# Side-chain swaps in a minibinder against an AraC effector-binding domain

The target is an AraC effector-binding domain-containing protein from Gammaproteobacteria; the sequence used here may be a single domain of it. Its site spans helices, strands and adjoining loops, and mixes hydrophobic side chains with polar and acidic ones. All structures and outcomes below come from a structural model, and although plausible, they have not been tested by experiment.

Target sequence: MKHRILELPAFDLVGMEFKPASDGSIRALWQRFLPQAPQLANRTDAQVLYGLCTHDERGEFRYIAGAQVSPAEVPPGMLQIRVPAQKYAVFVHRGTVDEMPDSFQRIYSELLALRGLEPRQAPAFERYDEHFKGPDDPASEVELYIPVY

Starting binder, 75 residues: MRDIEEFWRRLREVGGGGYMSEEEKRELYDMLREMAREVEREAPNMSPEERRRAMTQIYPAKMVLFLYYYLFNPQ

Co-folded model of the target and the binder:
């Protein structure tokens, strides 16, 4: 799994947070969010969606399905979150969404260390663009942005 | 750390089965919680770099376990 290094400026997402008790799965969250994404008036890239892996002040993980926006009023049932300016190691997951945790596992348990990279305790994210062919298509590609020092 | 390598090995075995029971999820979270508690107990005897490196191993493991929990096994 190849990687490239990329620094991004801060950007804003609007989306829906995973609620384990009501959604049950991250896939169900996406089913809830996807119909709403085209209707976001302030969305800055109609072709791109994000899965943000972040945490609360207690260190508990939060997952947000979202789209990049210019700042504006947040629709009911959604939240806005700022992703800070950050350096990333960007890996490409090739396969189904159900295989994606294996890619994250390999990156964090093996690849970062082999390549002299150190992960930061900062938001990581999945970036879905035109190379994403659907969650169950093995030809799908998803970019995985890993915050690094 | 030896314990973090055992965590990754265990996670691959459980996750590779296509689902993860509630007991397996709890056991893996307990492993990470105990590793974090050990770092806190040993903190007075660790350099700042040693502590940062230990937490750098634990934090992404928690994230990956979360993803396995909610992507593979949405029970």
């Amino acid at each position: 799994m190849k990687h490239r290094i990329l620094e991004l400026p801060a950007f804003d997402l609007v989306g829906m947070e995973f609620k384990p008790a009501s959604d049950g799965s991250i896939r169900a969250l996406w089913q809830r969010f996807l119909p709403q994404a085209p209707q976001l008036a302030n969305r800055t890239d109609a072709q791109v969606l994000y899965g943000l892996c972040t945490h609360d002040e207690r260190g508990e993980f939060r997952y947000i399905a979202g789209a990049q926006v210019s700042p504006a009023e947040v629709p009911p049932g959604m939240l806005q979150i700022r992703v800070p300016a950050q350096k990333y190691a960007v890996f490409v997951h090739r396969g189904t969404v159900d295989e994606m945790p294996d890619s994250f596992q390999r990156i964090y348990s093996e690849l970062l260390a082999l390549r002299g990279l150190e992960p930061r305790q900062a938001p990581a994210f999945e970036r879905y663009d035109e190379h994403f062919k659907g969650p169950d298509d093995p030809a799908s590609e998803v970019e995985l942005y890993i915050p690094v020092y | 750390m030896r314990d973090i390598e055992e965590f990754w090995r265990r996670l691959r075995e459980v996750g590779g089965g296509g689902y993860m029971s509630e007991e397996e999820k709890r056991e893996l979270y307990d492993m990470l919680r105990e590793m974090a508690r050990e770092v806190e107990r040993e903190a007075p005897n660790m350099s700042p770099e040693e502590r940062r490196r230990a937490m750098t191993q634990i934090y992404p493991a928690k994230m990956v376990l979360f993803l396995y929990y909610y992507l593979f096994n949405p029970q």

The binder's third helix runs across the target's strand residues C53, H55 and F61 and its helical stretch from D98 to Y108, while the first helix lies against target Q105, Y108 and S109. Every swap is in the binder. Each variant is built on and compared with the current lead, initially the starting binder.

## R12N

With R12N, predicted affinity falls sharply. Arginine in the binder's first helix rests against target Q105, which the shorter, neutral asparagine only grazes. Lost reach or lost charge could be responsible, and the swap is dropped.

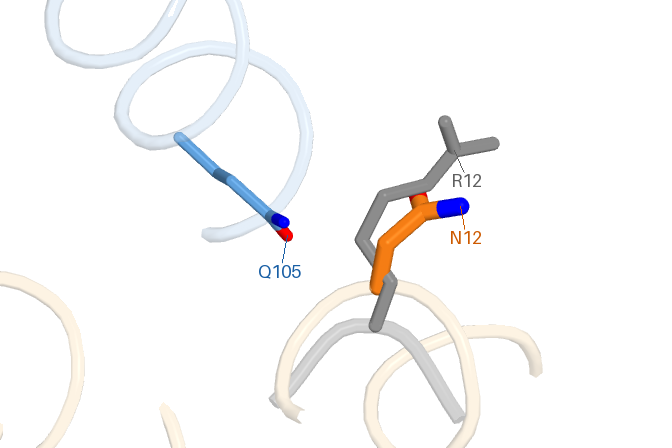
R12N beside target Q105, with the old side chain in gray, the new one in orange and target residues in blue. Throughout, dashed lines are the polar contacts of just the one model drawn; only those that persist from model to model count as bonds in the text.

## R12K

R12K leaves predicted binding essentially unchanged. Lysine makes as little contact with target Q105 as asparagine does, so that contact alone cannot explain the previous result. A long, positively charged side chain may be what matters here. The current lead keeps arginine.

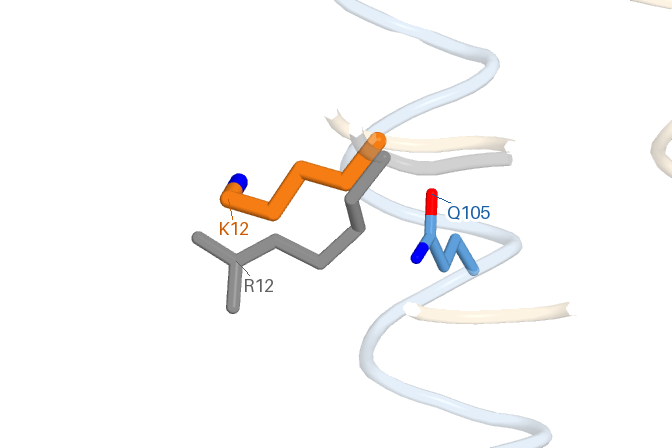
R12K with target Q105.

## Y70M

Predicted binding is reduced by Y70M. Near the end of the third helix, tyrosine lies against target F18, P20 and I26 and forms a backbone-to-backbone hydrogen bond with I26. Methionine retains only F18, and a few contacts shift elsewhere. A broad ring probably fills this hydrophobic patch better than a flexible chain, and tyrosine stays.

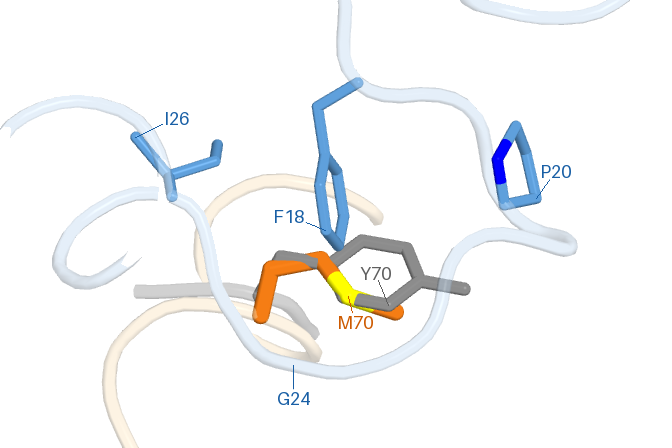
Y70M with target F18, P20, G24 and I26.

## Y68V

Y68V brings a large fall in predicted affinity. Tyrosine in the third helix covers target P101, D102 and Q105 and hydrogen-bonds to D102. With valine, the model cannot place the binder reliably. The small, branched side chain presumably replaces neither the ring's surface nor its hydrogen bonding, and it is not kept.

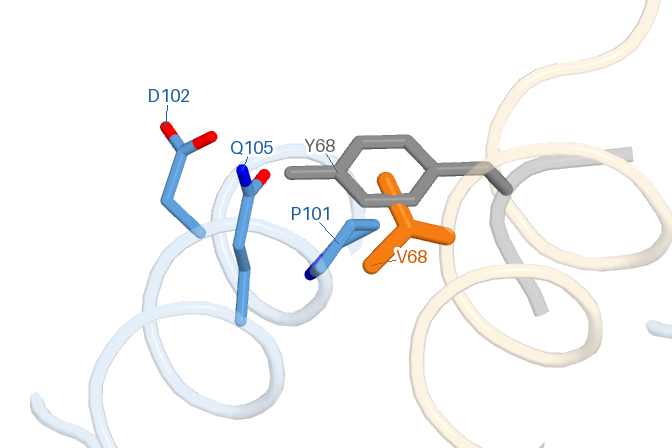
Y68V with target P101, D102 and Q105.

## Y59F and P60E

When Y59F and P60E are made together in the third helix, predicted binding is greatly reduced. In the current lead, Y59 hydrogen-bonds to target H55 and touches F61 and Q121, while P60 sits against target Y108. The variant has no dependable pose. It removes a hydroxyl and adds a negative charge at once, so neither swap can be singled out, and both are dropped.

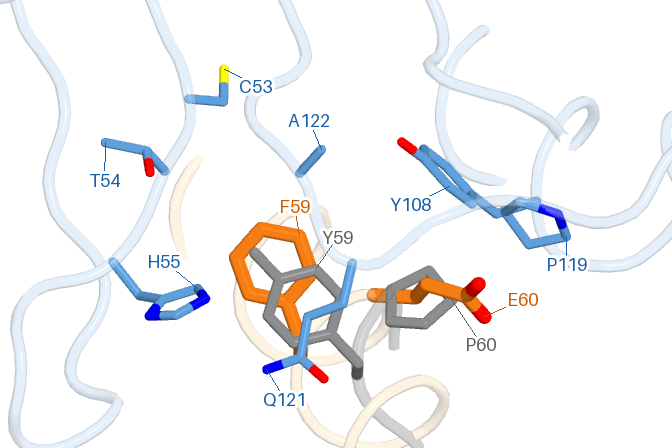
Y59F and P60E with target residues including H55, Y108 and Q121.

## W8T

Predicted affinity falls steeply with W8T. Tryptophan in the first helix spreads across target Q105, Y108 and S109. Threonine loses Y108 and merely brushes the other two, and a new contact between binder F66 and target I26 does not compensate. This face of the target helix appears to need a large side chain, so tryptophan remains.

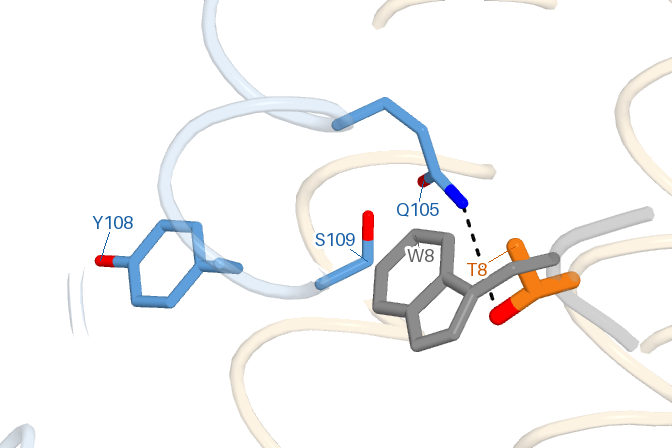
W8T with target Q105, Y108 and S109.

## R52V

For R52V, predicted binding is strongly reduced. Arginine, early in the third helix, forms a salt bridge with E118 in a target loop. Valine cannot pair with that carboxylate, and the modelled pose becomes uncertain. The charge pair may help anchor this end of the helix, and arginine is retained.

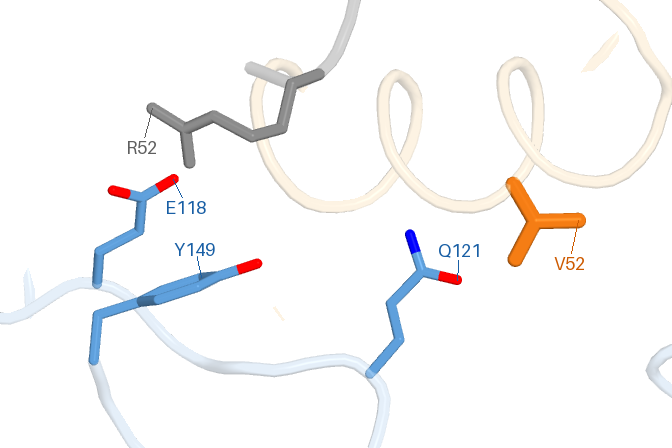
R52V, laid onto the earlier design's pose, with target E118, Q121 and Y149.

## M63L and F66D

Together, M63L and F66D improve predicted binding. Both sit in the third helix, facing the target's strands. Binder M63 touches target C53, F61, F104 and Y108; leucine gives up F104 and adds T54 and H55. Binder F66 lies against target F61 and Y63; aspartate keeps F61 and hydrogen-bonds to H55, which loses its bond to binder Y59.

Leucine may fit the strand surface more closely, and a carboxylate is a natural partner for histidine, but the contributions cannot be separated. Both swaps enter the current lead.

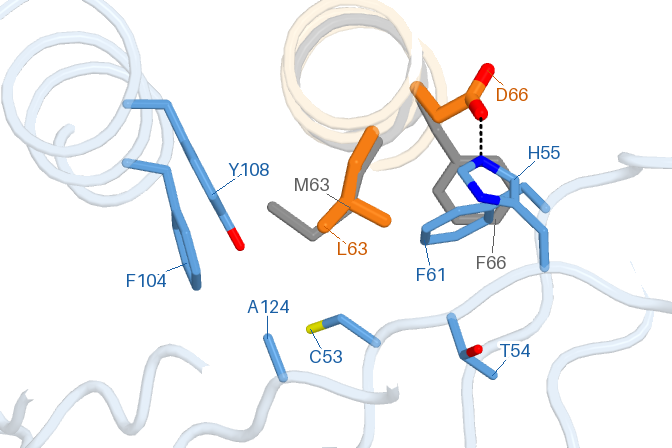
M63L and F66D with target residues including C53, T54, H55, F61, F104 and Y108.

## F72R

Predicted affinity rises with F72R. At the end of the third helix, phenylalanine rests against target D98, an acidic neighbor for a nonpolar ring. Arginine hydrogen-bonds to the D98 backbone and forms a salt bridge with target D102. Among other adjustments, binder R12 gains a hydrogen bond to target Q105. Charge complementarity is the likely source of the gain, and R72 is carried forward.

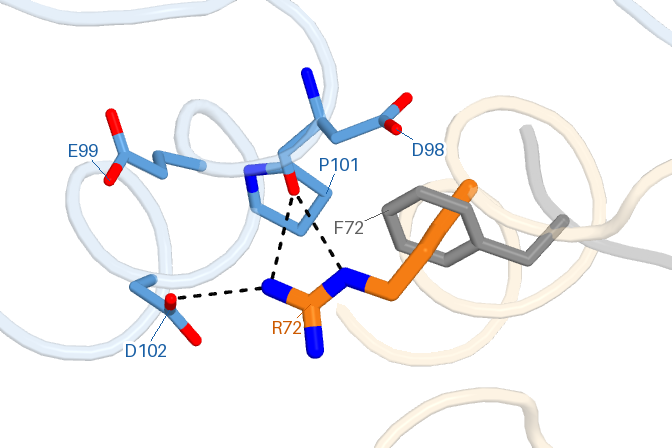
F72R with target D98, E99, P101 and D102.

## K62M

After K62M, predicted binding is about the same. Lysine in the third helix touches target H55 and hydrogen-bonds to the backbone of G59, whereas methionine just skims H55. The lysine's bond may be worth little, or new contacts with target Q105 may offset its loss. The swap is not adopted.

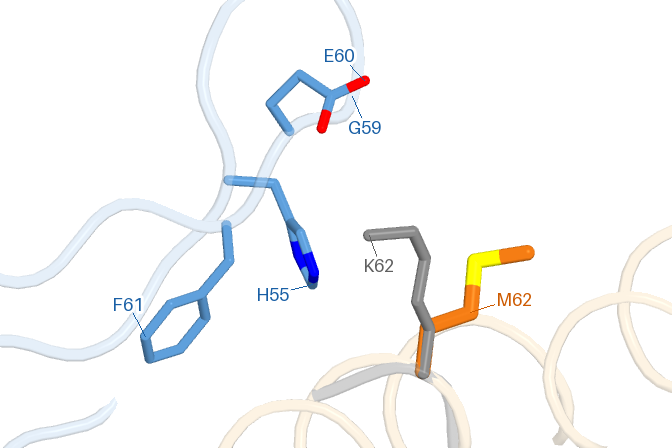
K62M with target H55, G59, E60 and F61.

## Y59K

Y59K has no appreciable effect on predicted affinity. Tyrosine now lies against target H55 and Q121. Lysine leaves H55 but stays on Q121 and hydrogen-bonds to it. The aromatic ring seems replaceable in this background, though the current lead keeps it.

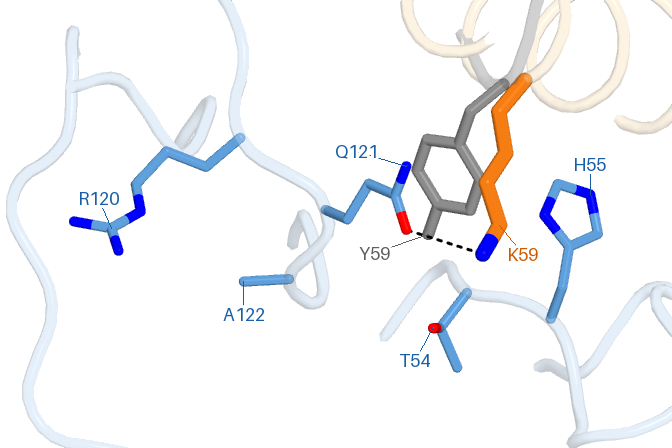
Y59K with target residues including H55 and Q121.

## P60N

With P60N, predicted binding is improved. Proline touches target Y108 and P119, and asparagine keeps only Y108, so the local contacts do not explain the gain. Nearby, binder R52 acquires a hydrogen bond to target Y149, and binder T56 meets target R120. Replacing proline restores a backbone NH within the third helix, which may let it settle against the target loop. N60 joins the current lead.

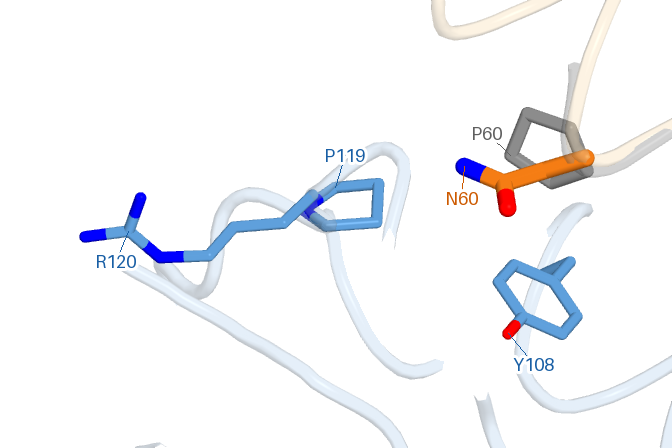
P60N with target Y108, P119 and R120.

## Y59S

Predicted affinity holds roughly steady with Y59S. In place of tyrosine's contacts with target H55 and Q121, the much smaller serine hydrogen-bonds to both and still touches Q121. Polar contacts apparently substitute for bulk here, without an advantage, and the current lead is unchanged.

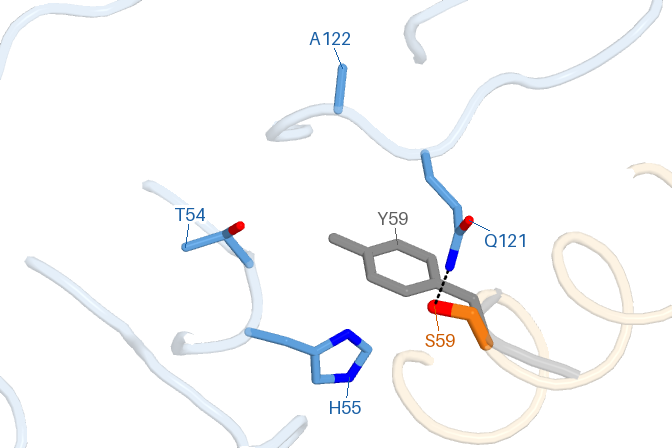
Y59S with target T54, H55, Q121 and A122.

## Y59F

Y59F on its own leaves predicted binding effectively unchanged and is not adopted. Phenylalanine meets target H55 and Q121 just as tyrosine does, although binder L63 loses touch with target T54. This points toward glutamate as the trouble in the earlier Y59F and P60E pair. The inference is tentative, because tyrosine's hydroxyl was bonded to H55 in that background and is not in this one.

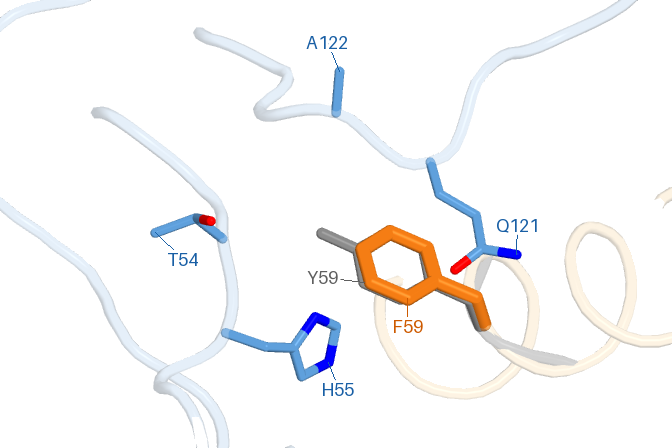
Y59F with target T54, H55, Q121 and A122.

## L71F and N73P

Combining L71F with N73P makes little difference to predicted affinity. Leucine in the third helix contacts target I26, V97, M100 and P101; phenylalanine trades M100 for target Y63. In the binder's terminal loop, proline rests on target S25, which asparagine hardly reaches. The hydrophobic patch seems to accept a larger side chain, although opposing effects could cancel. Neither swap is kept.

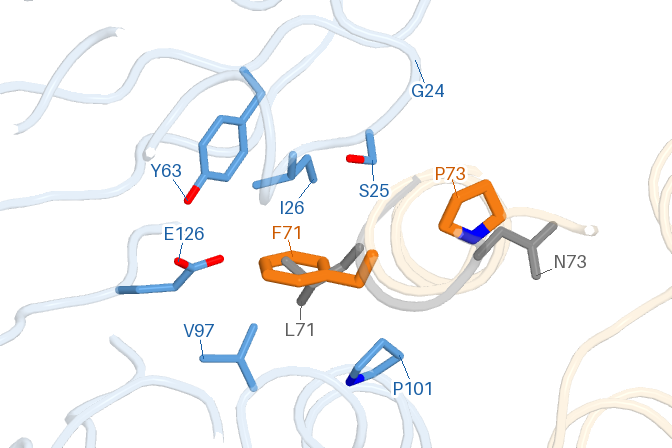
L71F and N73P with target residues including S25, I26, Y63, V97 and P101.

## T56S and L63I

Predicted binding is nearly unchanged by T56S and L63I, both in the third helix. Threonine lies along target P119, R120 and Q121 and hydrogen-bonds to Q121; serine instead bonds to the P119 backbone. Isoleucine preserves leucine's contacts with target C53, T54 and H55 but loses F61. Small gains at binder Y59 and K62 may balance the losses, and the current lead stands.

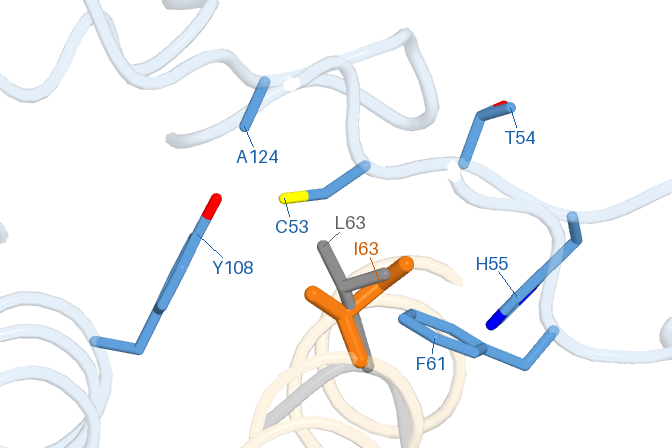
L63I with target residues including C53, T54, H55 and F61.

## K62N

K62N gives about the same predicted affinity and is not retained. Lysine's hydrogen bond to the backbone of target G59 disappears, and asparagine makes only glancing contact with target H55. Taken with K62M, this suggests that the bond contributes little.

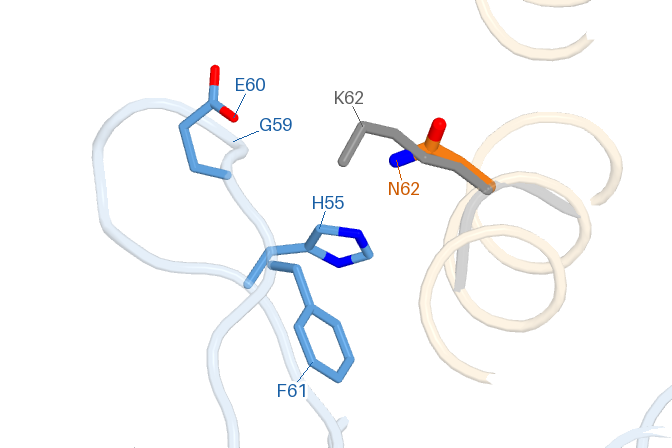
K62N with target H55, G59, E60 and F61.

## The final design

The best design overall carries P60N, M63L, F66D and F72R. Its predicted binding is greatly improved over the starting binder, and its interface is modelled with confidence.

Final binder: MRDIEEFWRRLREVGGGGYMSEEEKRELYDMLREMAREVEREAPNMSPEERRRAMTQIYNAKLVLDLYYYLRNPQ

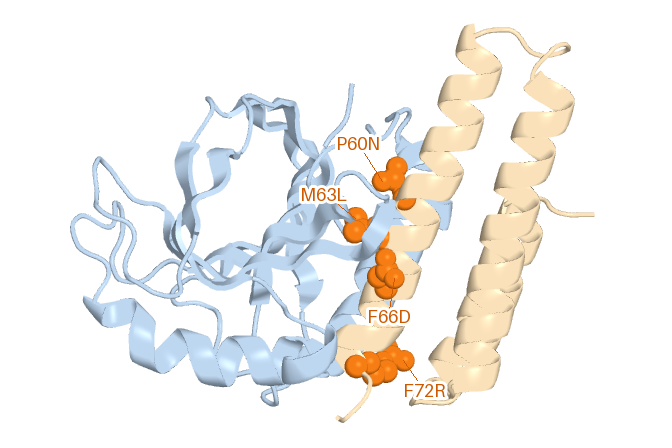
The final complex, with the target in pale blue, the binder in pale orange and side chains that differ from the start as orange spheres.

## What the predictions favor

The predictions favor large aromatic side chains at three binder positions: W8 across target Q105, Y108 and S109, Y68 over target P101 and D102, and Y70 against target F18, P20 and I26. Between these, hydrophobic residues at binder positions 63, 64, 67 and 71 cover the surface around target C53, F61, P101 and F104, though 64 and 67 were never varied.

Positive charge is favored opposite the target's acids, with binder R52 at E118 and R72 at D98 and D102. Binder position 12 accepts arginine or lysine. Aspartate at 66, facing target H55, is supported only together with leucine at 63, and asparagine is preferred to proline at 60. Binder positions 59 and 62 tolerate varied side chains despite their visible contacts.

The swaps to avoid are those that shrink W8 or Y68, remove the ring at 70, or put a short, neutral residue at 12 or 52. Glutamate at 60 is also suspect, although it was never tried alone.